# Covering the strands of a thioesterase with a minibinder

The binder covers a patch of beta strands and nearby loops, where nonpolar side chains lie among charged and polar ones. This surface belongs to a thioesterase domain-containing protein from a Chloroflexota bacterium. Every structure and effect described here comes from computer prediction, with nothing measured.

Target sequence: MSQPVEPPLGLSPFASLVGLCFTRVDREGTECVLAAEHRLLNVNGTVHGGVVYTMVDVGMGTALHVHLAPGERCATIETSISYLTAVSSGTLVCKSRLVHRSRALAVLESQVESDGRPVARARATFYISRGKPI

Starting 66-residue binder: MTEEQKQEVRDLAKEQNDDFKAMVKEGMSKSLAIDIVAFVSAILVDGMDQDVKDYYFEVLAEYLNN

The predicted pose of the binder on its target:
Amino acid sequence: MSQPVEPPLGLSPFASLVGLCFTRVDREGTECVLAAEHRLLNVNGTVHGGVVYTMVDVGMGTALHVHLAPGERCATIETSISYLTAVSSGTLVCKSRLVHRSRALAVLESQVESDGRPVARARATFYISRGKPI
Amino acid sequence: MTEEQKQEVRDLAKEQNDDFKAMVKEGMSKSLAIDIVAFVSAILVDGMDQDVKDYYFEVLAEYLNN
């Protein structure tokens, strides 16, 4: 059984509300998990897309933060998510990793699975502030 | 502009082109990737002399058109 780990900035109240928990946070990527509880379901009885989005957004943001120097901050510019399989129960596992990083920009990817099924895939672009004039 | 400044500007423009290519490779449309690069470029060059800004955007345009 994986032990929970504390992400660098802690969990936001919203991440805690949906029951998100990190199980790995390192330079190779992040892993977070979330139980498909009844309160998280949409009107069709499957995990709300907003919950899945929260997993990828928080996961990718945390994966990027591991690479930031002191004083650097990041903000999401754009996120794209594809919902592949609907899930009604069990555990969702989200893995996120840094794909590309420059001085001011990062590209991350994320994928969510449940019981070996692909639930969602995502990509995000982040702005990194700390730039100085040339 | 010194040759050192020109090289620094070329390096910066190349980095933005690499960002563009990475975004497109990961599935972003070219038009959106260009918008993002333009946005980030404006921030990066803010405060530079006008001749440096002009050179930066000239080099960047060459990268993005290839």

The binder meets the target with two helices and the loop between them. Each mutant is made from, and compared with, the best design so far, called the current lead. Residues numbered above 66 always belong to the target.

## Helix 1 and the target's loop

What happens with E15A and D46E? E15, on helix 1, rests against the target's S102 and R103, forming a salt bridge with R103 and a hydrogen bond to its backbone. D46, in a loop, has no steady contact. Predicted affinity decreases sharply, and no reliable pose emerges. Alanine can make neither bond, a likely cause, though D46E may contribute.

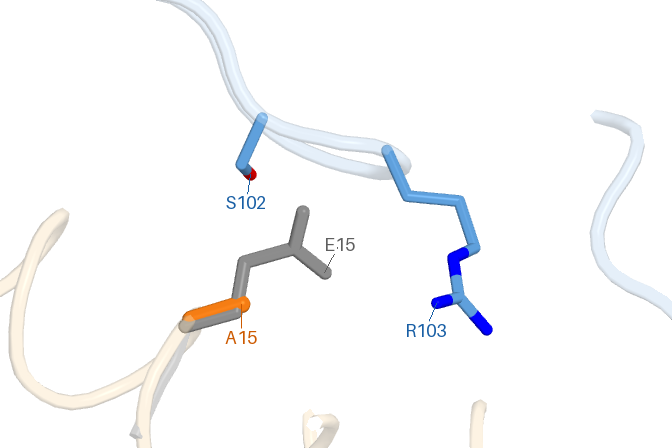
E15A overlaid on the earlier pose, with the old side chain gray, the new one orange and the target's S102 and R103 blue. Each close-up shows one of several predicted models, with close polar atoms joined by dashes; the discussion ignores those that don't recur across predictions.

How do D19E and L32R fare? D19, on helix 1, hydrogen-bonds to the target's H100 and S102 and touches L105, while L32, on helix 2, leans on E78. This mutant is expected to be a much weaker binder. Its placement is uncertain, but glutamate may overshoot aspartate's partners, or arginine may pack poorly.

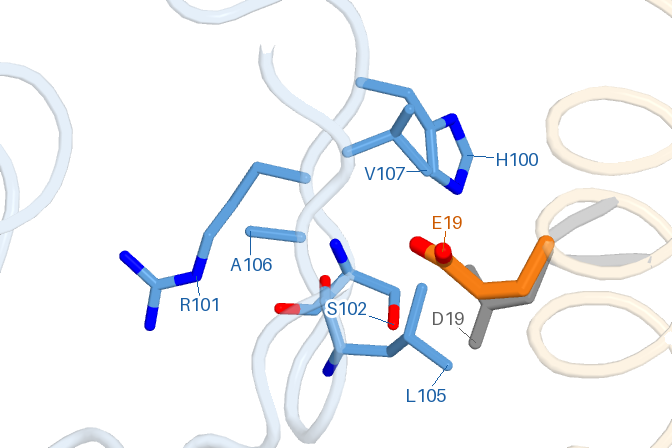
D19E overlaid on the earlier pose, near target H100, S102 and L105.

What about E15W with M28E? E15 pairs with the target's R103, and M28, in the connecting loop, lies against R123. Predicted affinity decreases steeply, leaving no trustworthy pose. Losing the salt bridge and putting a charge in place of a greasy side chain could each be costly.

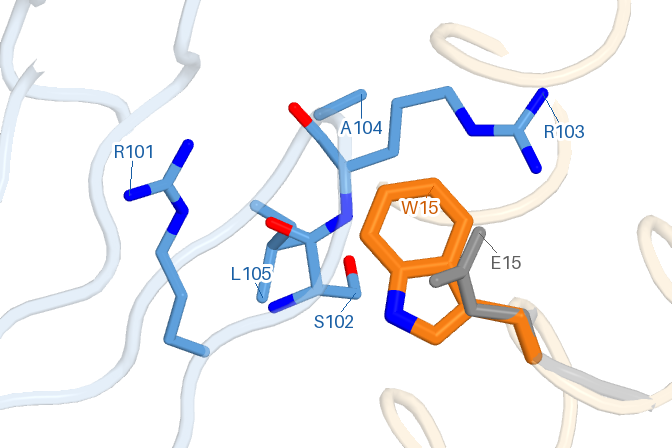
E15W overlaid on the earlier pose, near target S102, R103 and A104.

## Helix 2 and the connecting loop

What follows from E8Y and I36L? E8, on helix 1, has no lasting contact, whereas I36, on helix 2, meets the target's I77. A far weaker binder is expected, with no dependable pose. Leucine branches differently and may fit I77 less well, but the tyrosine's effect cannot be separated.

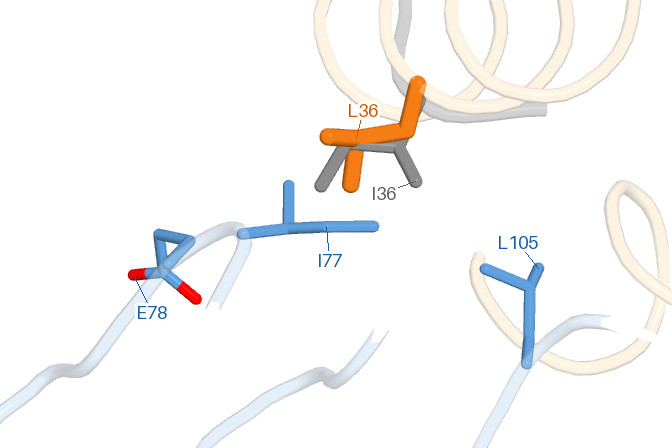
I36L beside target I77, E78 and L105.

Where do M28F and I43L lead? M28 touches only the target's R123, and I43, on helix 2, rests on Y127. Predicted affinity increases, and this mutant becomes the current lead. F28 spans the target's V107, R123 and T125, while L43 keeps the Y127 contact. The binder's I36 gains T125, and its E26 loses V107. The ring's wider coverage plausibly helps, although both replacements arrive together.

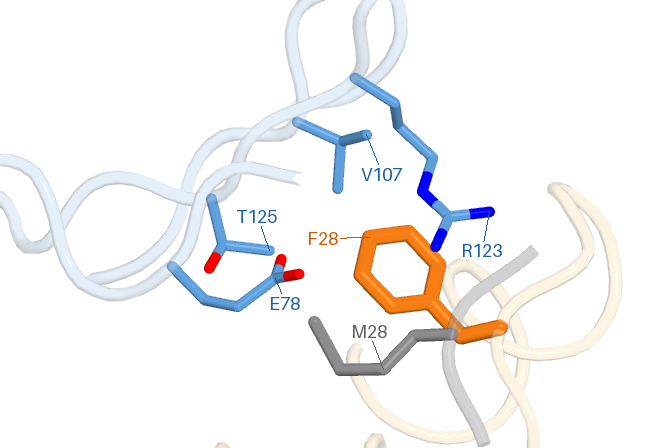
M28F among target E78, V107, R123 and T125.

What does L32Y do alone? L32 lies against the target's E78. The result is expected to be a much weaker binder, and it cannot be placed reliably. The rigid tyrosine ring may be too bulky here.

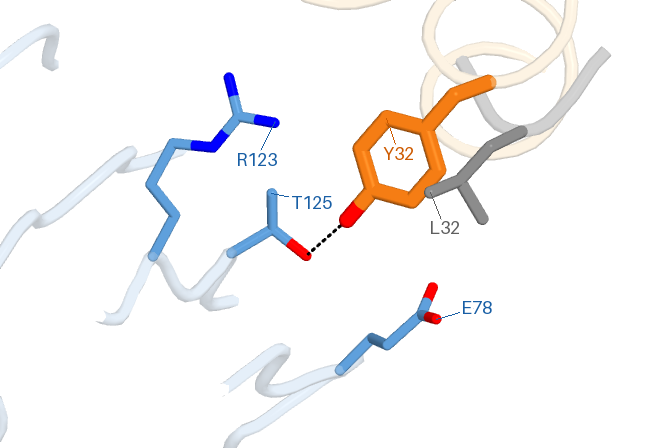
L32Y near target E78, R123 and T125.

And L12Q with V40F? L12, on helix 1, grazes the target's R103, and V40, on helix 2, sits against Y127. There is a large decrease in predicted affinity, without a credible pose. Phenylalanine may crowd the space valine fills, or glutamine may disturb the binder's own packing.

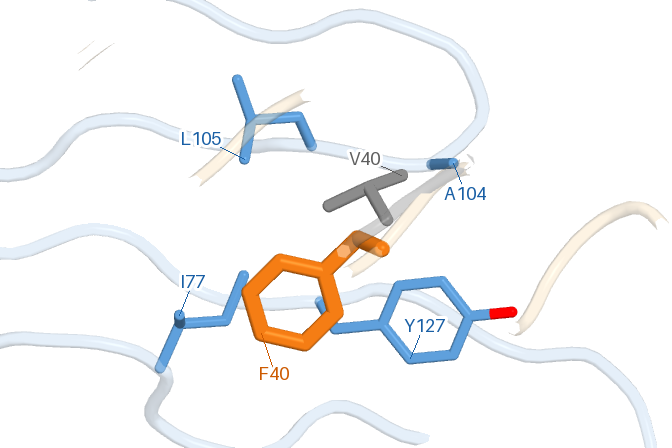
V40F overlaid on the earlier pose, near target I77, A104, L105 and Y127.

## Along the two helices

What comes of N17F and A42G? Neither N17 on helix 1 nor A42 on helix 2 steadily touches the target. This mutant is expected to be a stronger binder and takes over as the current lead. The new residues make no steady contact either, so the contacts leave the gain unexplained.

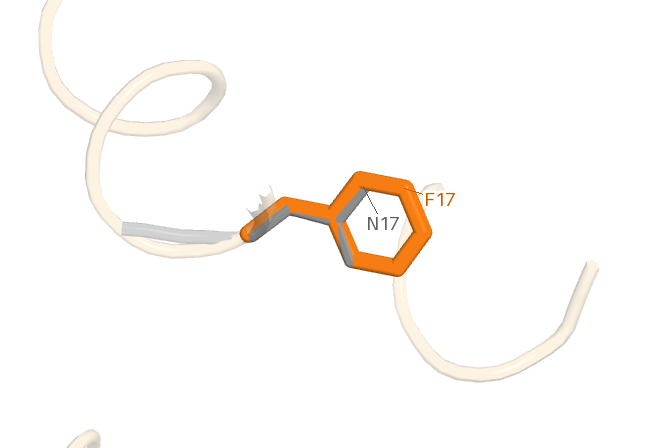
N17F, with no target residue close enough to draw.

How does the interface respond to E15D and A22K? E15 bonds to the target's R103, and A22, also on helix 1, sits against H100. Predicted affinity decreases greatly, and the pose is unresolved. Aspartate keeps the charge but may fall short of R103, while lysine may crowd H100.

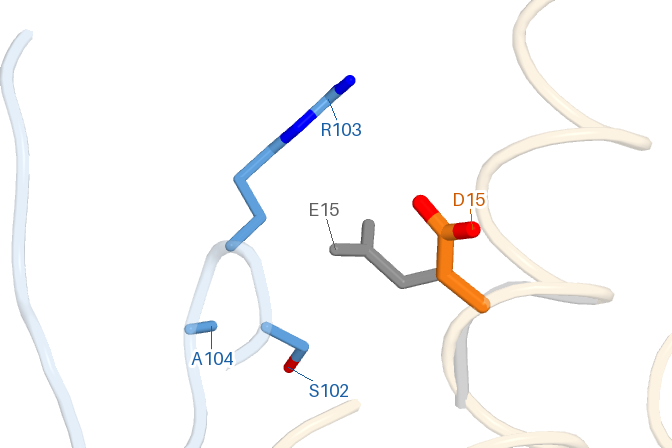
E15D near target S102, R103 and A104.

What is the effect of M23I and E26Q, both on helix 1? In the current lead, M23 touches the target's L105 and E26 touches V99. The mutant is expected to be a weaker binder. I23 keeps L105 and adds T125. Q26 keeps V99, reaches V107 and R123, and hydrogen-bonds to E109 and, through backbone, to R123. However, the binder's F28 trades V107 and T125 for A124, a shift that may outweigh the new contacts.

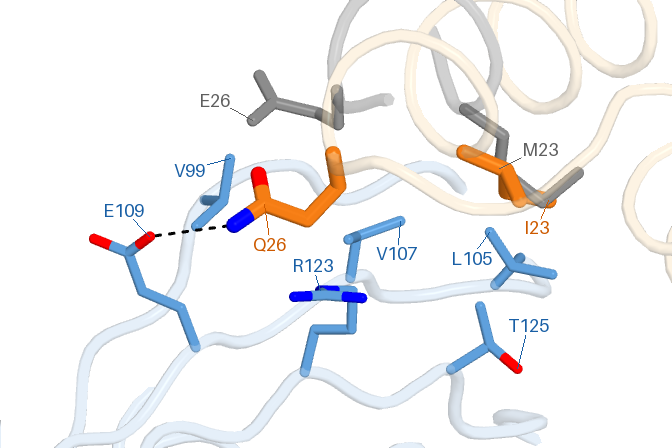
E26Q and M23I near target V99, L105, V107, E109, R123 and T125.

## The connecting loop and its flanking helices

How does F28L compare? F28 covers the target's V107, R123 and T125. Predicted affinity decreases sharply, with no reliable pose. Leucine is also nonpolar, so shape probably matters: its short fork may follow this surface less well than a flat ring or flexible methionine.

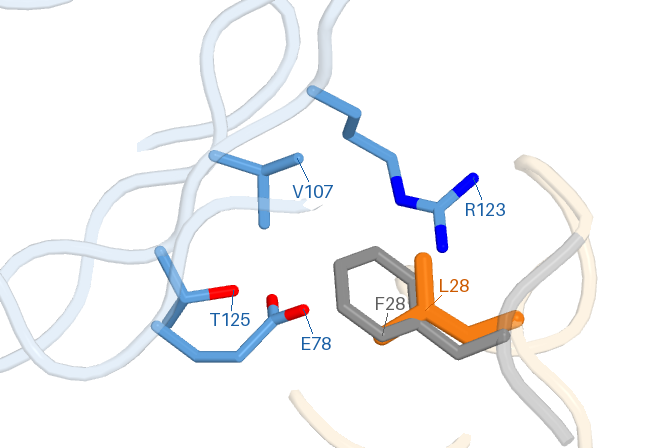
F28L near target V107, R123 and T125.

What if the replacement is F28R? The same ring over the target's V107, R123 and T125 is removed. A much weaker binder is expected, and its position is uncertain. Arginine would bring positive charge beside R123 and may cover V107 poorly.

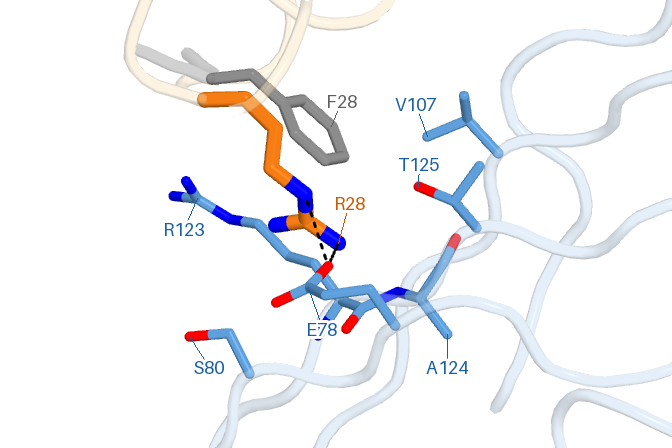
F28R near target E78, V107, R123 and T125.

What happens when D19E comes with V45T? D19 hydrogen-bonds to the target's H100 and S102, while V45, on helix 2, has no steady contact. Predicted affinity decreases heavily, and no convincing pose forms. Two much weaker mutants now share D19E, suggesting that aspartate's length matters, though neither isolates it.

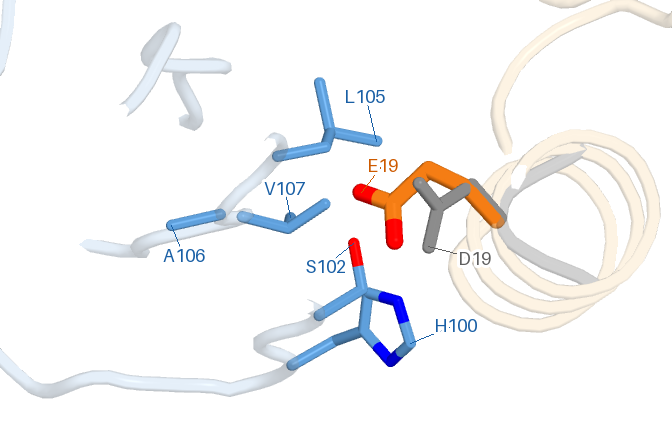
D19E overlaid on the earlier pose, near target H100, S102 and L105.

How does E26L fare by itself? E26 lies against the target's V99. Predicted affinity increases, making this mutant the current lead. L26 touches both V99 and V107, although the binder's E15 loses its contact with S102. Leucine probably suits the two valines better than a charged group does, and it removes an acid that lay near the target's E109 in the starting design.

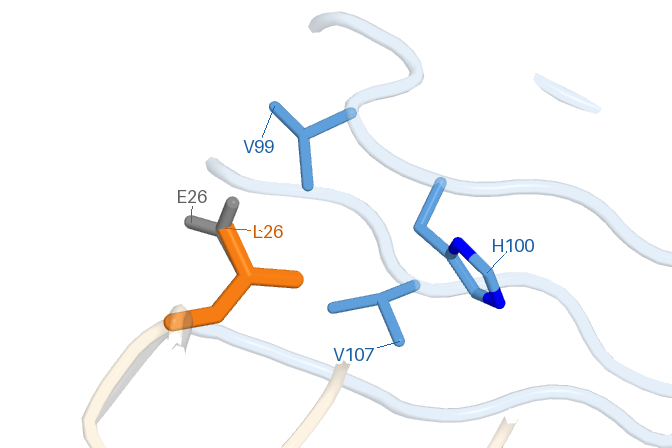
E26L beside target V99, H100 and V107.

What results from L26A with F28M? L26 covers the target's V99 and V107, and F28 covers V107, R123 and T125. This pair is expected to give a weaker binder. Both new residues touch only R123, with A26 also making a backbone hydrogen bond. The binder's E15 regains S102, but I36 loses T125 and F39 loses I77. Reduced nonpolar coverage is the likely cost.

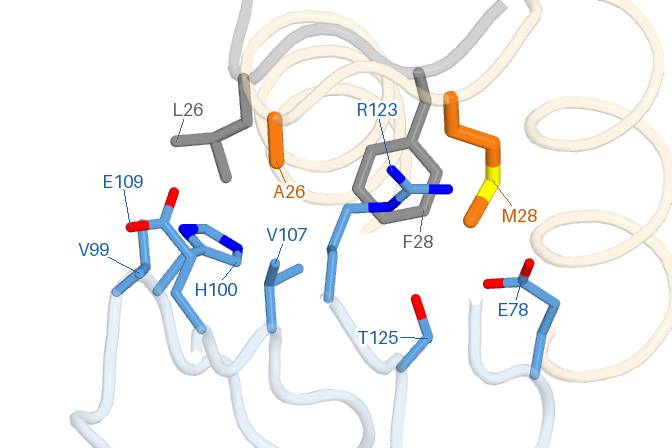
F28M and L26A near target V99, V107, R123 and T125.

What about F28E with I36A? F28 spans the target's V107, R123 and T125, while I36 meets I77 and T125. Predicted affinity decreases by a wide margin. E28 forms a salt bridge with R123 but sits near the like-charged E78, and A36 keeps only I77. The binder's L32 and V40 lose E78 and Y127, though E15 gains S102 and M23 gains T125. The salt bridge apparently cannot offset the repulsion and lost packing.

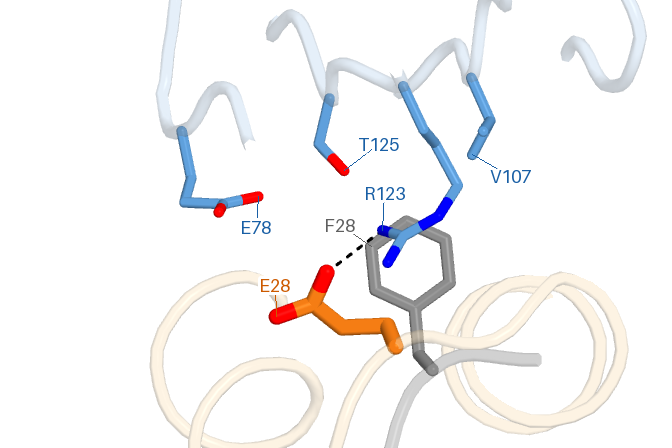
F28E between target E78, V107, R123 and T125.

How do F28Y and V40D behave together? F28 rests on the target's V107, R123 and T125, and V40 on Y127. The mutant is expected to be a far weaker binder. Y28 only brushes E78 and T125, while D40 leaves Y127 for a salt bridge with R103. Either new polar group may push the binder out of its former seat.

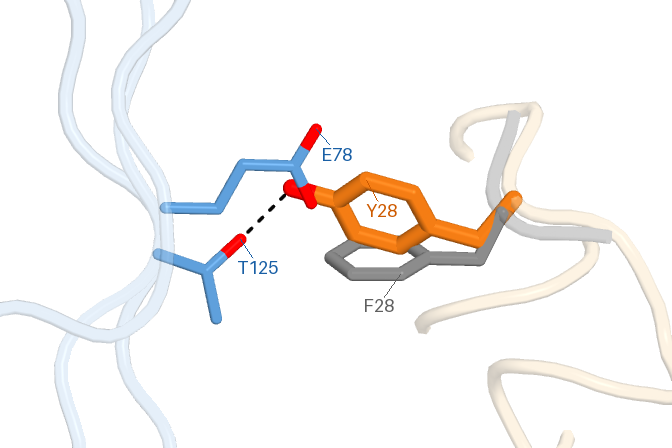
F28Y near target E78 and T125, with the old binder overlaid on the new pose.

## The whole interface

The best design carries N17F, E26L, M28F, A42G and I43L. It has a confidently modelled interface and is expected to be a much stronger binder than the start.

Final sequence: MTEEQKQEVRDLAKEQFDDFKAMVKLGFSKSLAIDIVAFVSGLLVDGMDQDVKDYYFEVLAEYLNN

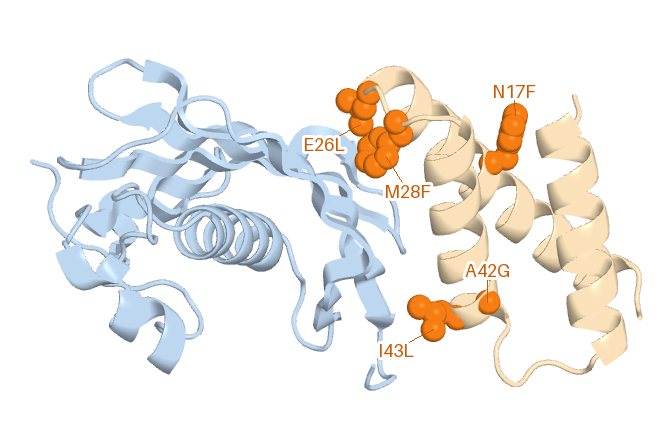
The final complex, with the target pale blue, the binder pale orange and side chains that differ from the start as orange spheres.

The predictions favor nonpolar cover over the target's strands: leucine at binder position 26 on V99 and V107, and phenylalanine at 28 across V107, R123 and T125. Along helix 2, they favor keeping L32 on the target's E78, I36 and F39 on I77, V40 and L43 on Y127, and L44 on A104.

On helix 1, they favor glutamate at 15 for the target's R103 and aspartate at 19 for H100 and S102, with small A22 against H100 and M23 against L105. Most of these preferences rest on paired replacements or contacts alone, so they remain tentative.

The predictions argue against charge or leucine at 28 and tyrosine at 32. Less certainly, they discourage changing the length of either acid, shrinking 26 or 36, and putting bulk or charge at 40.